User: What is the starting design, and how does it sit on its target?
The target is an acyl carrier protein from Actinomycetes: MPVVPAALDAATVDTAVKRLVIAESRLSVPVERVADDELLDGPLLTVSSFGLVGMLMSLEDELGTELPDDIFLGRPLKTVADLVEAVLGASTVVTDPR
The binder is a nanobody: QVQLVESGGGLVQAGGSLRLSCAASGRTFSKYLMGWFRQAPGKERESVAAIDRRGGLTHYADSVKGRFTISRDNSKNTVYLQMNSLKPEDTAVYYCAALSGGPNGYEEDYQYWGQGTQVTVSS

In silico complex, binder last:
């Protein structure tokens, strides 16, 4: 089912999330330094719990779509992968251009 | 741009309640993430509560969770902080702040700030 991907393909979401958690942690490292299982608040990243609220807004703007208000409801939110999975699970079909 | 004005502060006994309001002027209030912060004497300003631009996602500092409730009414360009079961430790100047863009929930990323309203909780 391959098509030229919308803004919400897995690679795009992975890169966006990693860039945002790096920025939230005040780091200047490439996204490749962030593993999928990296803790949001751990040795490398310091994503505050408040930062998750702002991150949703930034994700919507960067990805050009609205995400559901309950995107994090009932999900573990400990790692970078948890955020990526939440965003991917919320996005079905996206036609919002850049 | 937006201008923010807090109100509702005052002196209250421990165990009491106060409701703070933050009236926004300017266009596009509904595009802003809103936060409440507080600064006690001799301490750094800290996050208290945040609410997303549509009001569906909220977050609270552990020290106020269960006691404080943030809400917003985009039709009135206003954000609220309902403070219940107040403790002397809640004594601080409370600030309302807005964030229209950028990837952050830290104080230095908020673009617009109110003047603050004093809350004093006596024992």
């Amino acid at each position: 089912m391959p098509v030229v991907p919308a803004a919400l393909d897995a690679a795009t979401v992975d890169t966006a999330v990693k860039r945002l958690v790096i920025a939230e942690s005040r780091l200047s490292v490439p996204v490749e330094r962030v593993a999928d299982d990296e803790l949001l608040d751990g040795p490398l990243l310091t994503v505050s719990s408040f930062g998750l609220v702002g991150m949703l807004m930034s994700l919507e703007d960067e990805l050009g779509t609205e995400l559901p208000d309950d995107i994090f409801l009932g999900r573990p939110l400990k790692t970078v992968a948890d955020l990526v999975e939440a965003v991917l699970g919320a996005s079905t079909v996206v036609t919002d251009p850049r | 741009q937006v201008q923010l004005v807090e109100s509702g502060g005052g002196l209250v006994q421990a165990g009491g309640s106060l409701r703070l309001s933050c009236a926004a002027s300017g266009r596009t209030f509904s595009k802003y993430l809103m936060g409440w912060f507080r600064q006690a004497p001799g301490k750094e300003r800290e996050s208290v509560a945040a609410i997303d631009r549509r009001g569906g996602l909220t977050h609270y500092a552990d020290s106020v969770k269960g006691r404080f409730t943030i809400s917003r009414d985009n039709s009135k360009n206003t954000v609220y902080l309902q403070m219940n079961s107040l403790k002397p430790e809640d004594t601080a100047v409370y600030y309302c702040a807005a964030l229209s863009g950028g990837p952050n929930g830290y104080e230095e990323d908020y673009q617009y700030w109110g003047q603050g309203t004093q809350v004093t909780v006596s024992s």

Model: Its CDR2 and CDR3 loops do most of the gripping. With each chain numbered sequentially, binder Leu33, Leu57 and Leu99 cover a hydrophobic target patch of Val53, Leu56, Met57 and Phe72, while Ser47, Ala50, His59 and Ala61 surround target Phe50. In CDR2, Arg53 and Arg54 pair with target Glu60, and Arg53 also with Asp61. CDR3 runs past target Glu24 and Arg26.

All structures and outcomes here are computed by a model, not measured. Each variant is compared with the parent, the best design so far.

User: Does swapping binder arginine 54 to serine leave binding unchanged?

Model: No, predicted binding drops sharply. Arg54 forms a salt bridge with target Glu60 and a hydrogen bond to the Leu67 backbone. Serine is short and uncharged, so it probably supplies neither, and the model cannot place the variant reliably.

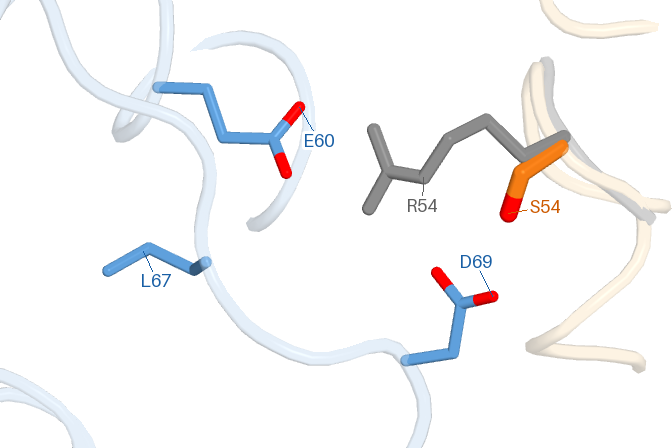
Arginine 54 to serine, overlaid on the parent's pose near target Glu60, Leu67 and Asp69, with the old side chain gray, the new orange and target residues blue. Only one of the repeated predictions is pictured each time, with dashes for its possible hydrogen bonds; the discussion ignores those that don't recur across predictions.

User: Rate glycine 102 to arginine with glycine 105 to asparagine: helps, hurts, or neutral?

Model: It hurts badly in the prediction. These CDR3 glycines hydrogen-bond through their backbones to target Ser58 and Glu24, respectively. Side chains may crowd that close approach, but the new pose is too uncertain to tell.

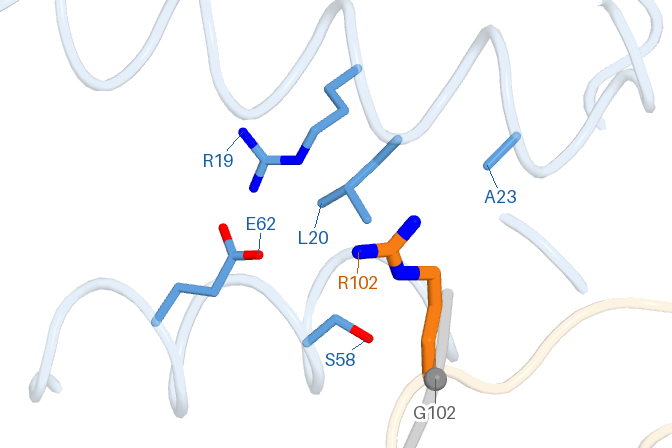
Glycine 102 to arginine, near target Leu20, Ala23 and Ser58.

User: How would leucine 33 to isoleucine, glycine 56 to serine and proline 103 to tyrosine change the interaction?

Model: They would be expected to weaken it greatly. Leu33 rests on target Val53 and Met57, Pro103 rests on Leu20, and Gly56 grazes Asp69. No dependable pose emerges, and the three swaps cannot be separated.

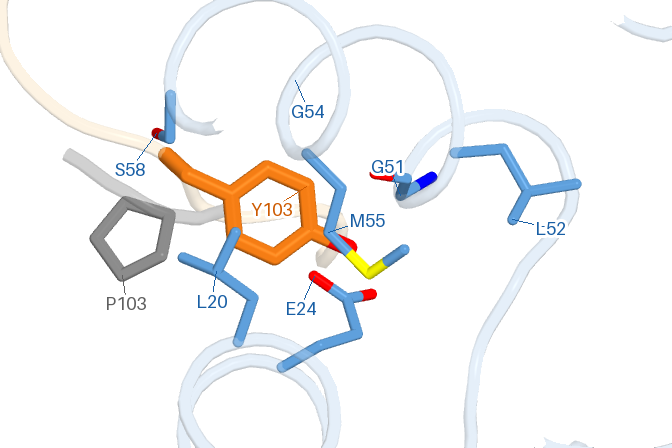
Proline 103 to tyrosine, near target Leu20, Glu24 and Met55.

User: Were the binder to carry glycine 56 to valine and aspartate 109 to glycine, how would it fare?

Model: Likely worse than the parent. Asp109's salt bridge to target Arg26 disappears, Val56 finds no lasting contact, and binder Tyr106 leaves target Glu24. The lost charge pair is a plausible cause, though valine may contribute.

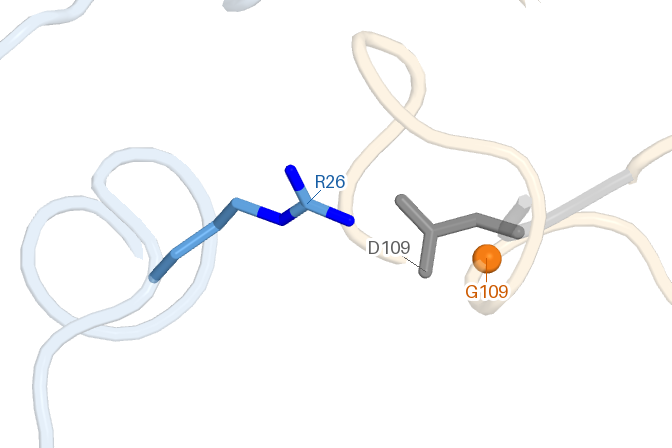
Aspartate 109 to glycine, beside target Arg26.

User: Do arginine 53 to leucine, glycine 56 to leucine and glycine 105 to aspartate leave binding unchanged?

Model: No, computed binding falls steeply, with no settled pose. Leucine cannot reproduce Arg53's salt bridges to target Glu60 and Asp61, and Asp105 puts a negative charge where the parent meets target Glu24. Either could be costly.

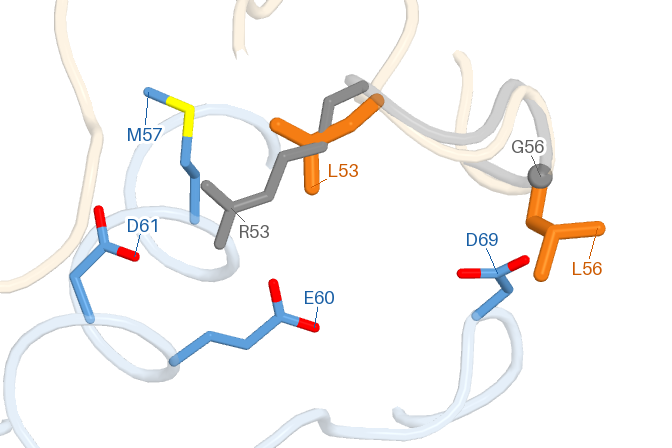
Arginine 53 to leucine and glycine 56 to leucine, overlaid on the parent's pose near target Met57, Glu60, Asp61 and Asp69.

User: Do asparagine 104 to proline and glycine 105 to aspartate help, hurt, or make no difference?

Model: They are predicted to hurt severely. Both original residues contact target Glu24, and the variant's placement is unreliable. Proline may constrain the loop badly, and aspartate may repel that glutamate.

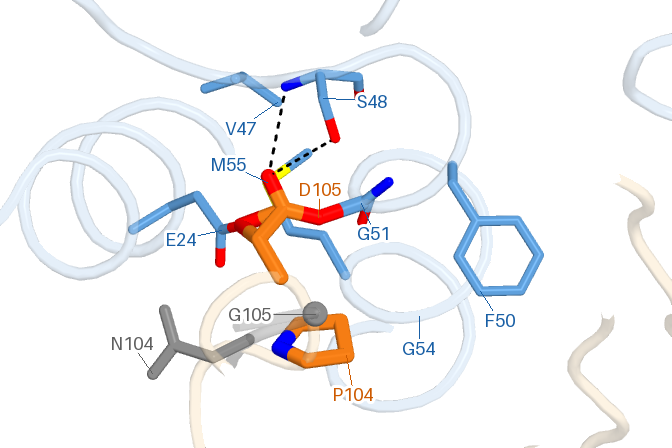
Asparagine 104 to proline and glycine 105 to aspartate, near target Glu24, Ser48 and Phe50.

User: What would leucine 99 to phenylalanine with serine 100 to threonine do to the interaction?

Model: It would weaken it greatly, the model suggests. Leu99 lies against target Met57, which Ser100 only brushes. Larger side chains may not fit there, though no trustworthy pose confirms it.

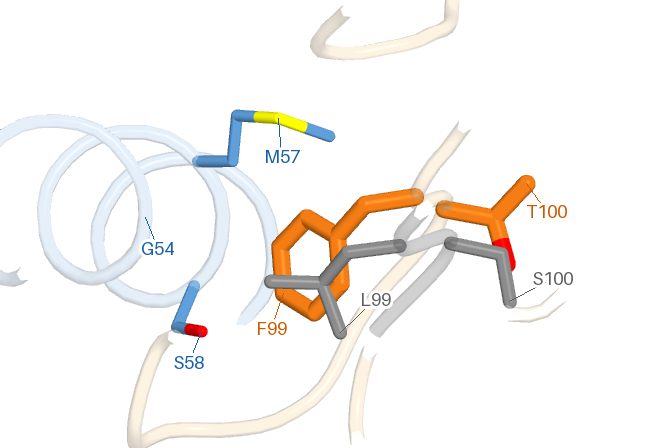
Leucine 99 to phenylalanine and serine 100 to threonine, near target Gly54, Met57 and Ser58.

User: How would a variant with glycine 56 to asparagine, leucine 57 to glutamine and glycine 105 to threonine fare?

Model: Likely worse than the parent. Gln57 keeps target Leu56 and bonds to the Pro68 backbone, but gives up Val53 and Phe72. Thr105 bonds to target Glu24 and Ser48, while neighboring Tyr106 loses its hold on Glu24 and Thr46. The new polar contacts may not repay the lost packing.

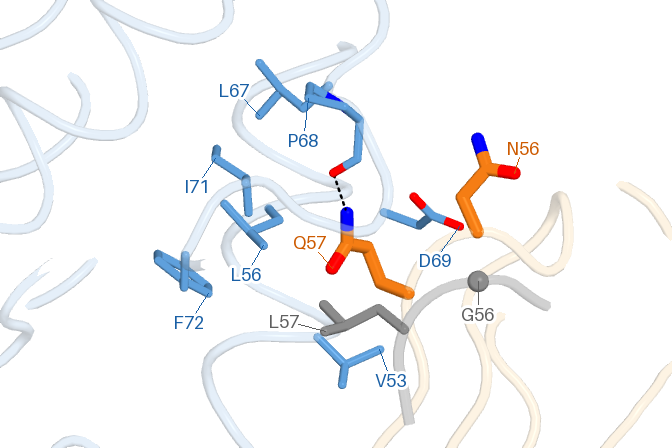
Leucine 57 to glutamine and glycine 56 to asparagine, near target Val53, Leu56, Pro68 and Phe72.

User: Is binding unchanged by arginine 54 to tyrosine with serine 100 to threonine?

Model: No, predicted binding goes far down, and the pose is uncertain. Tyrosine, like serine earlier, cannot form Arg54's salt bridge with target Glu60, which suggests the charge matters. Thr100 may share the blame.

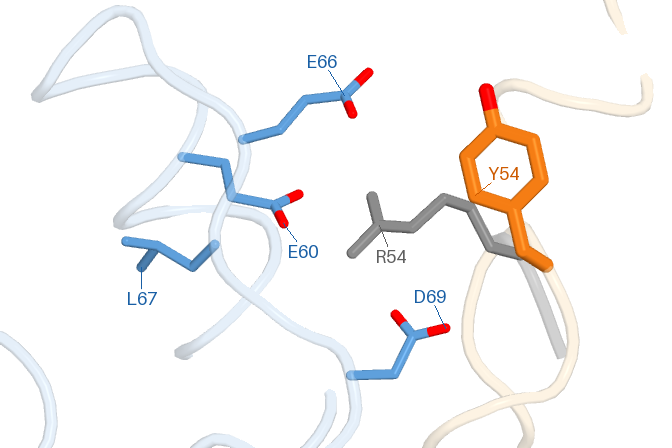
Arginine 54 to tyrosine, overlaid on the parent's pose near target Glu60, Glu66, Leu67 and Asp69.

User: Rate aspartate 52 to asparagine with leucine 57 to phenylalanine.

Model: It helps in the prediction, and this variant becomes the parent. Asp52 sits near the like-charged target Asp69, whereas neutral Asn52 hydrogen-bonds to it. Phe57 keeps target Val53, Leu56 and Phe72 and adds Asp69. Relieved repulsion and broader packing could both contribute, even as binder Pro103 and Gly105 lose contacts.

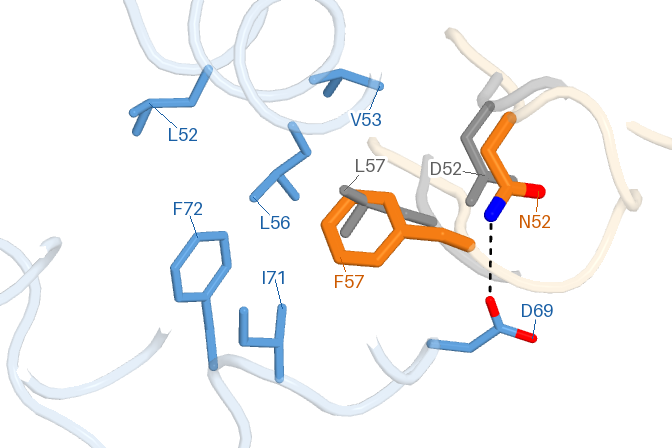
Leucine 57 to phenylalanine and aspartate 52 to asparagine, near target Val53, Leu56, Asp69 and Phe72.

User: How would lysine 31 to leucine change the interaction?

Model: It likely wouldn't change it, so the parent stays. Either side chain at this CDR1 position only skims target Met57.

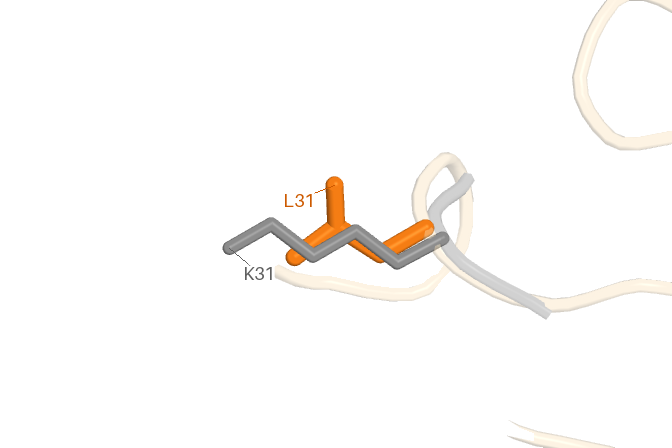
Lysine 31 to leucine, with no target residue near enough to draw.

User: Were the binder to carry asparagine 52 to serine, arginine 53 to lysine and glycine 101 to proline, how would it compare?

Model: Likely far worse, with no clear pose. Asn52's bond to target Asp69 and Arg53's bridges to Glu60 and Asp61 are both at stake. Lysine keeps the charge but is shorter, and proline may distort CDR3, so the cause remains open.

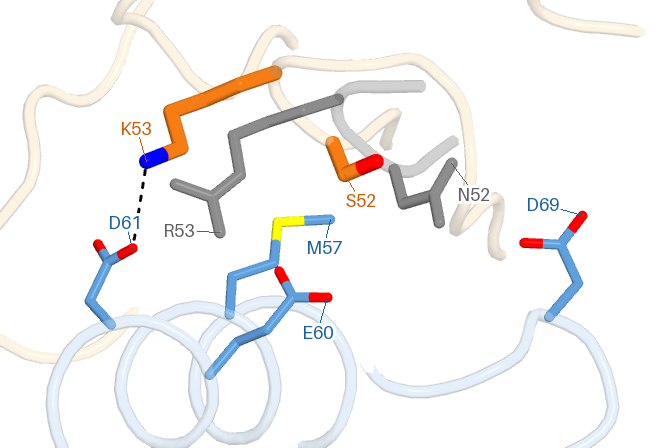
Arginine 53 to lysine and asparagine 52 to serine, near target Met57, Glu60, Asp61 and Asp69.

User: Does phenylalanine 57 to methionine leave binding unchanged?

Model: Yes, predicted binding is about the same, and the parent keeps Phe57. Methionine retains target Leu56 and Asp69 but loses Val53 and Phe72. An aromatic ring therefore seems optional here.

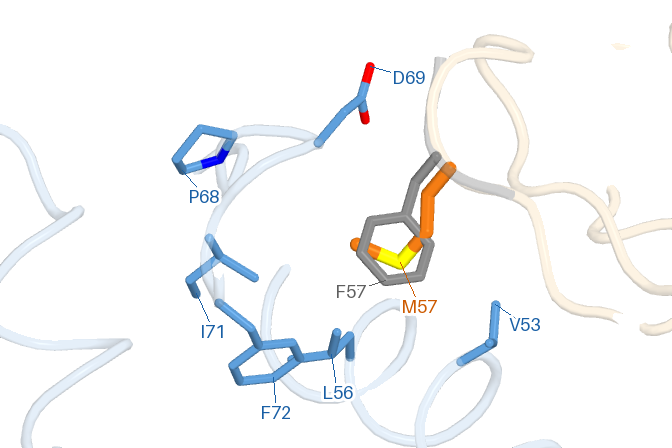
Phenylalanine 57 to methionine, near target Val53, Leu56, Asp69 and Phe72.

User: Rate asparagine 104 to serine: helps, hurts, or neutral?

Model: It helps, by the model's estimate, and joins the parent. Asn104 by now hardly reaches target Ala23. Ser104 bonds through its backbone to target Glu24, and also bonds to the backbones of Phe50, Gly51 and Gly54. Neighboring Pro103 and Gly105 gain contacts too, suggesting that the smaller side chain lets the loop settle closer.

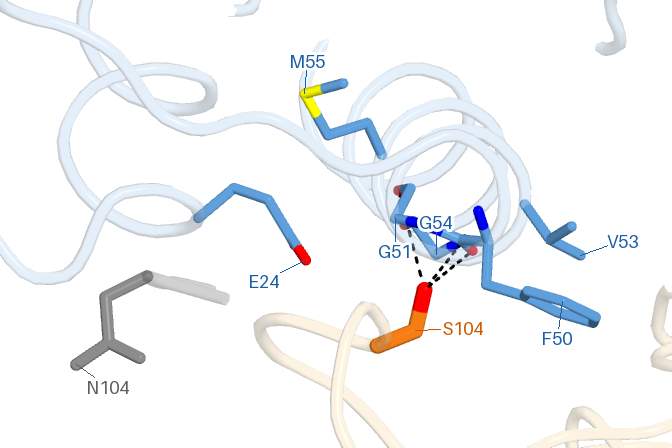
Asparagine 104 to serine, with the old binder overlaid on the new pose near target Glu24, Phe50, Gly51 and Gly54.

User: How would glycine 56 to arginine with glycine 102 to histidine affect the interaction?

Model: It would be expected to weaken it drastically. Gly56 lightly touches target Asp69, and Gly102 does the same at Gly54 and Ser58. Arginine might seem to suit the nearby acid, but no convincing pose forms, perhaps because one or both sites lack room.

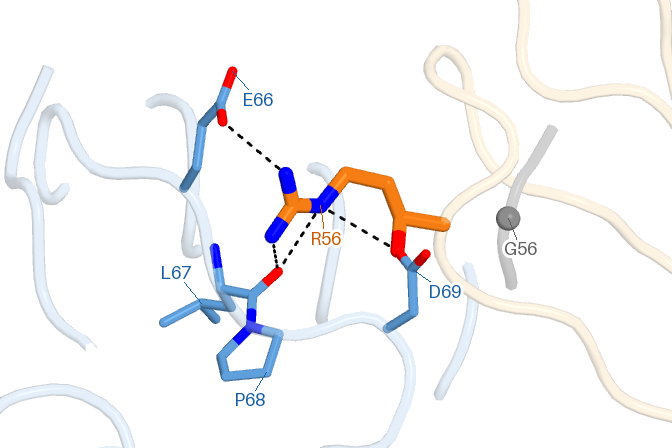
Glycine 56 to arginine, near target Glu66, Leu67 and Asp69.

User: How would the binder fare with phenylalanine 57 to arginine and glutamate 108 to tyrosine?

Model: Likely far worse than the parent. Arg57 bonds to the target Asp69 backbone but loses Val53, and binder Arg54 loses its bond to target Leu67. Tyr108 still leans on target Arg26, without the salt bridge. Both a charge on the hydrophobic patch and the missing ion pair could be responsible.

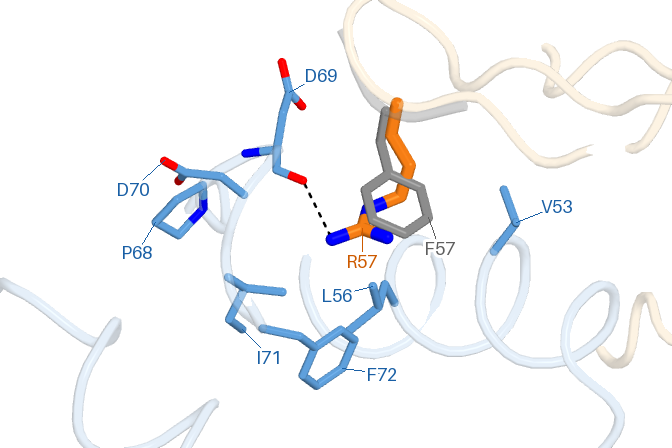
Phenylalanine 57 to arginine, near target Val53, Leu56, Asp69 and Phe72.

User: Do threonine 28 to aspartate, glycine 101 to serine and tyrosine 106 to histidine leave binding unchanged?

Model: No, predicted binding goes up, and all three carry forward. Position 28 stays clear of the target, 101 still grazes target Met57, and His106 rests on Arg26 as tyrosine does. Binder Gly105 even loses a bond to target Ser48, so the contacts don't explain the gain.

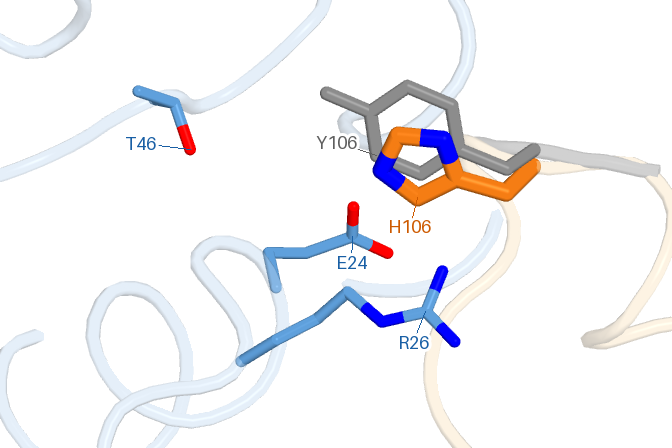
Tyrosine 106 to histidine, near target Glu24, Arg26 and Thr46.

User: Does glycine 105 to asparagine help, hurt, or do neither?

Model: It hurts greatly in the prediction. Asn105 keeps the backbone bond to target Glu24 and adds bonds to Thr46, Ser48 and Gly51, so the contacts don't account for the drop. Every variant replacing Gly105 does worse, hinting that the loop needs glycine's small size or flexibility.

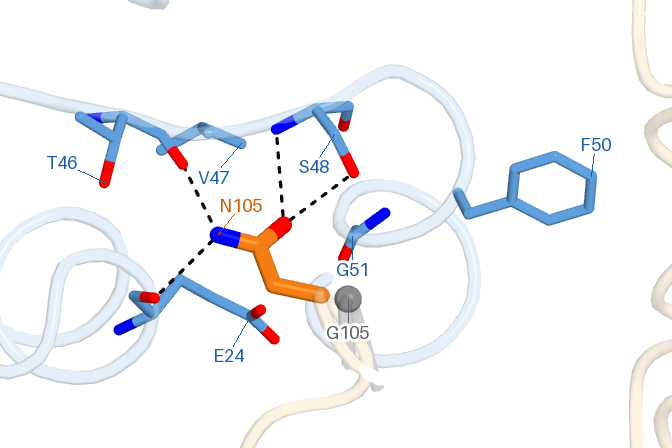
Glycine 105 to asparagine, near target Glu24, Thr46, Ser48 and Gly51.

User: Which design is best overall?

Model: The one carrying Asp28, Asn52, Phe57, Ser101, Ser104 and His106. It is predicted to bind far better than the start, with a confidently modelled interface.
Its sequence is: QVQLVESGGGLVQAGGSLRLSCAASGRDFSKYLMGWFRQAPGKERESVAAINRRGGFTHYADSVKGRFTISRDNSKNTVYLQMNSLKPEDTAVYYCAALSSGPSGHEEDYQYWGQGTQVTVSS

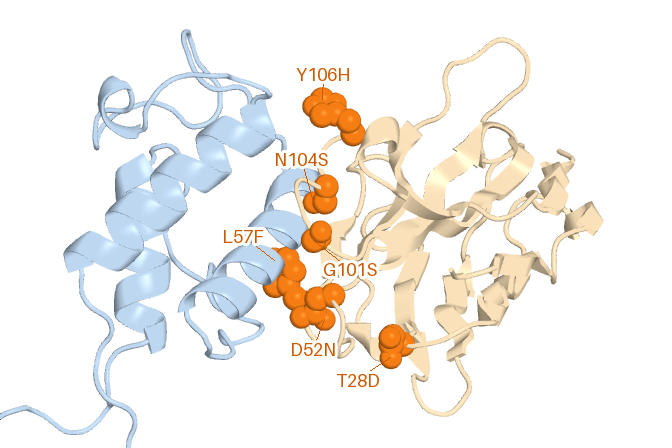
The whole final complex, with the target pale blue, the binder pale orange and side chains that differ from the start as orange spheres.

User: What does this target want from a binder?

Model: The predictions favor a hydrophobic center flanked by matching charges. Binder Leu33, Leu99 and phenylalanine or methionine at 57 cover the patch around target Val53, Leu56 and Met57, while His59 and small framework side chains enclose target Phe50. Arg53 and Arg54 meet the acidic stretch of target Glu60, Asp61 and Asp69, with a neutral residue at binder 52. On the other side, Glu108 pairs with target Arg26.

In CDR3, they favor a small polar Ser104 and a glycine at 105, lying close against target Glu24. They disfavor losing Arg54 or replacing Gly105, even for extra hydrogen bonds. Less certainly, since these swaps come in combination, they disfavor replacing Arg53, adding side chains at 56 or 102, putting glutamine or arginine at 57, and removing the acids at 108 or 109.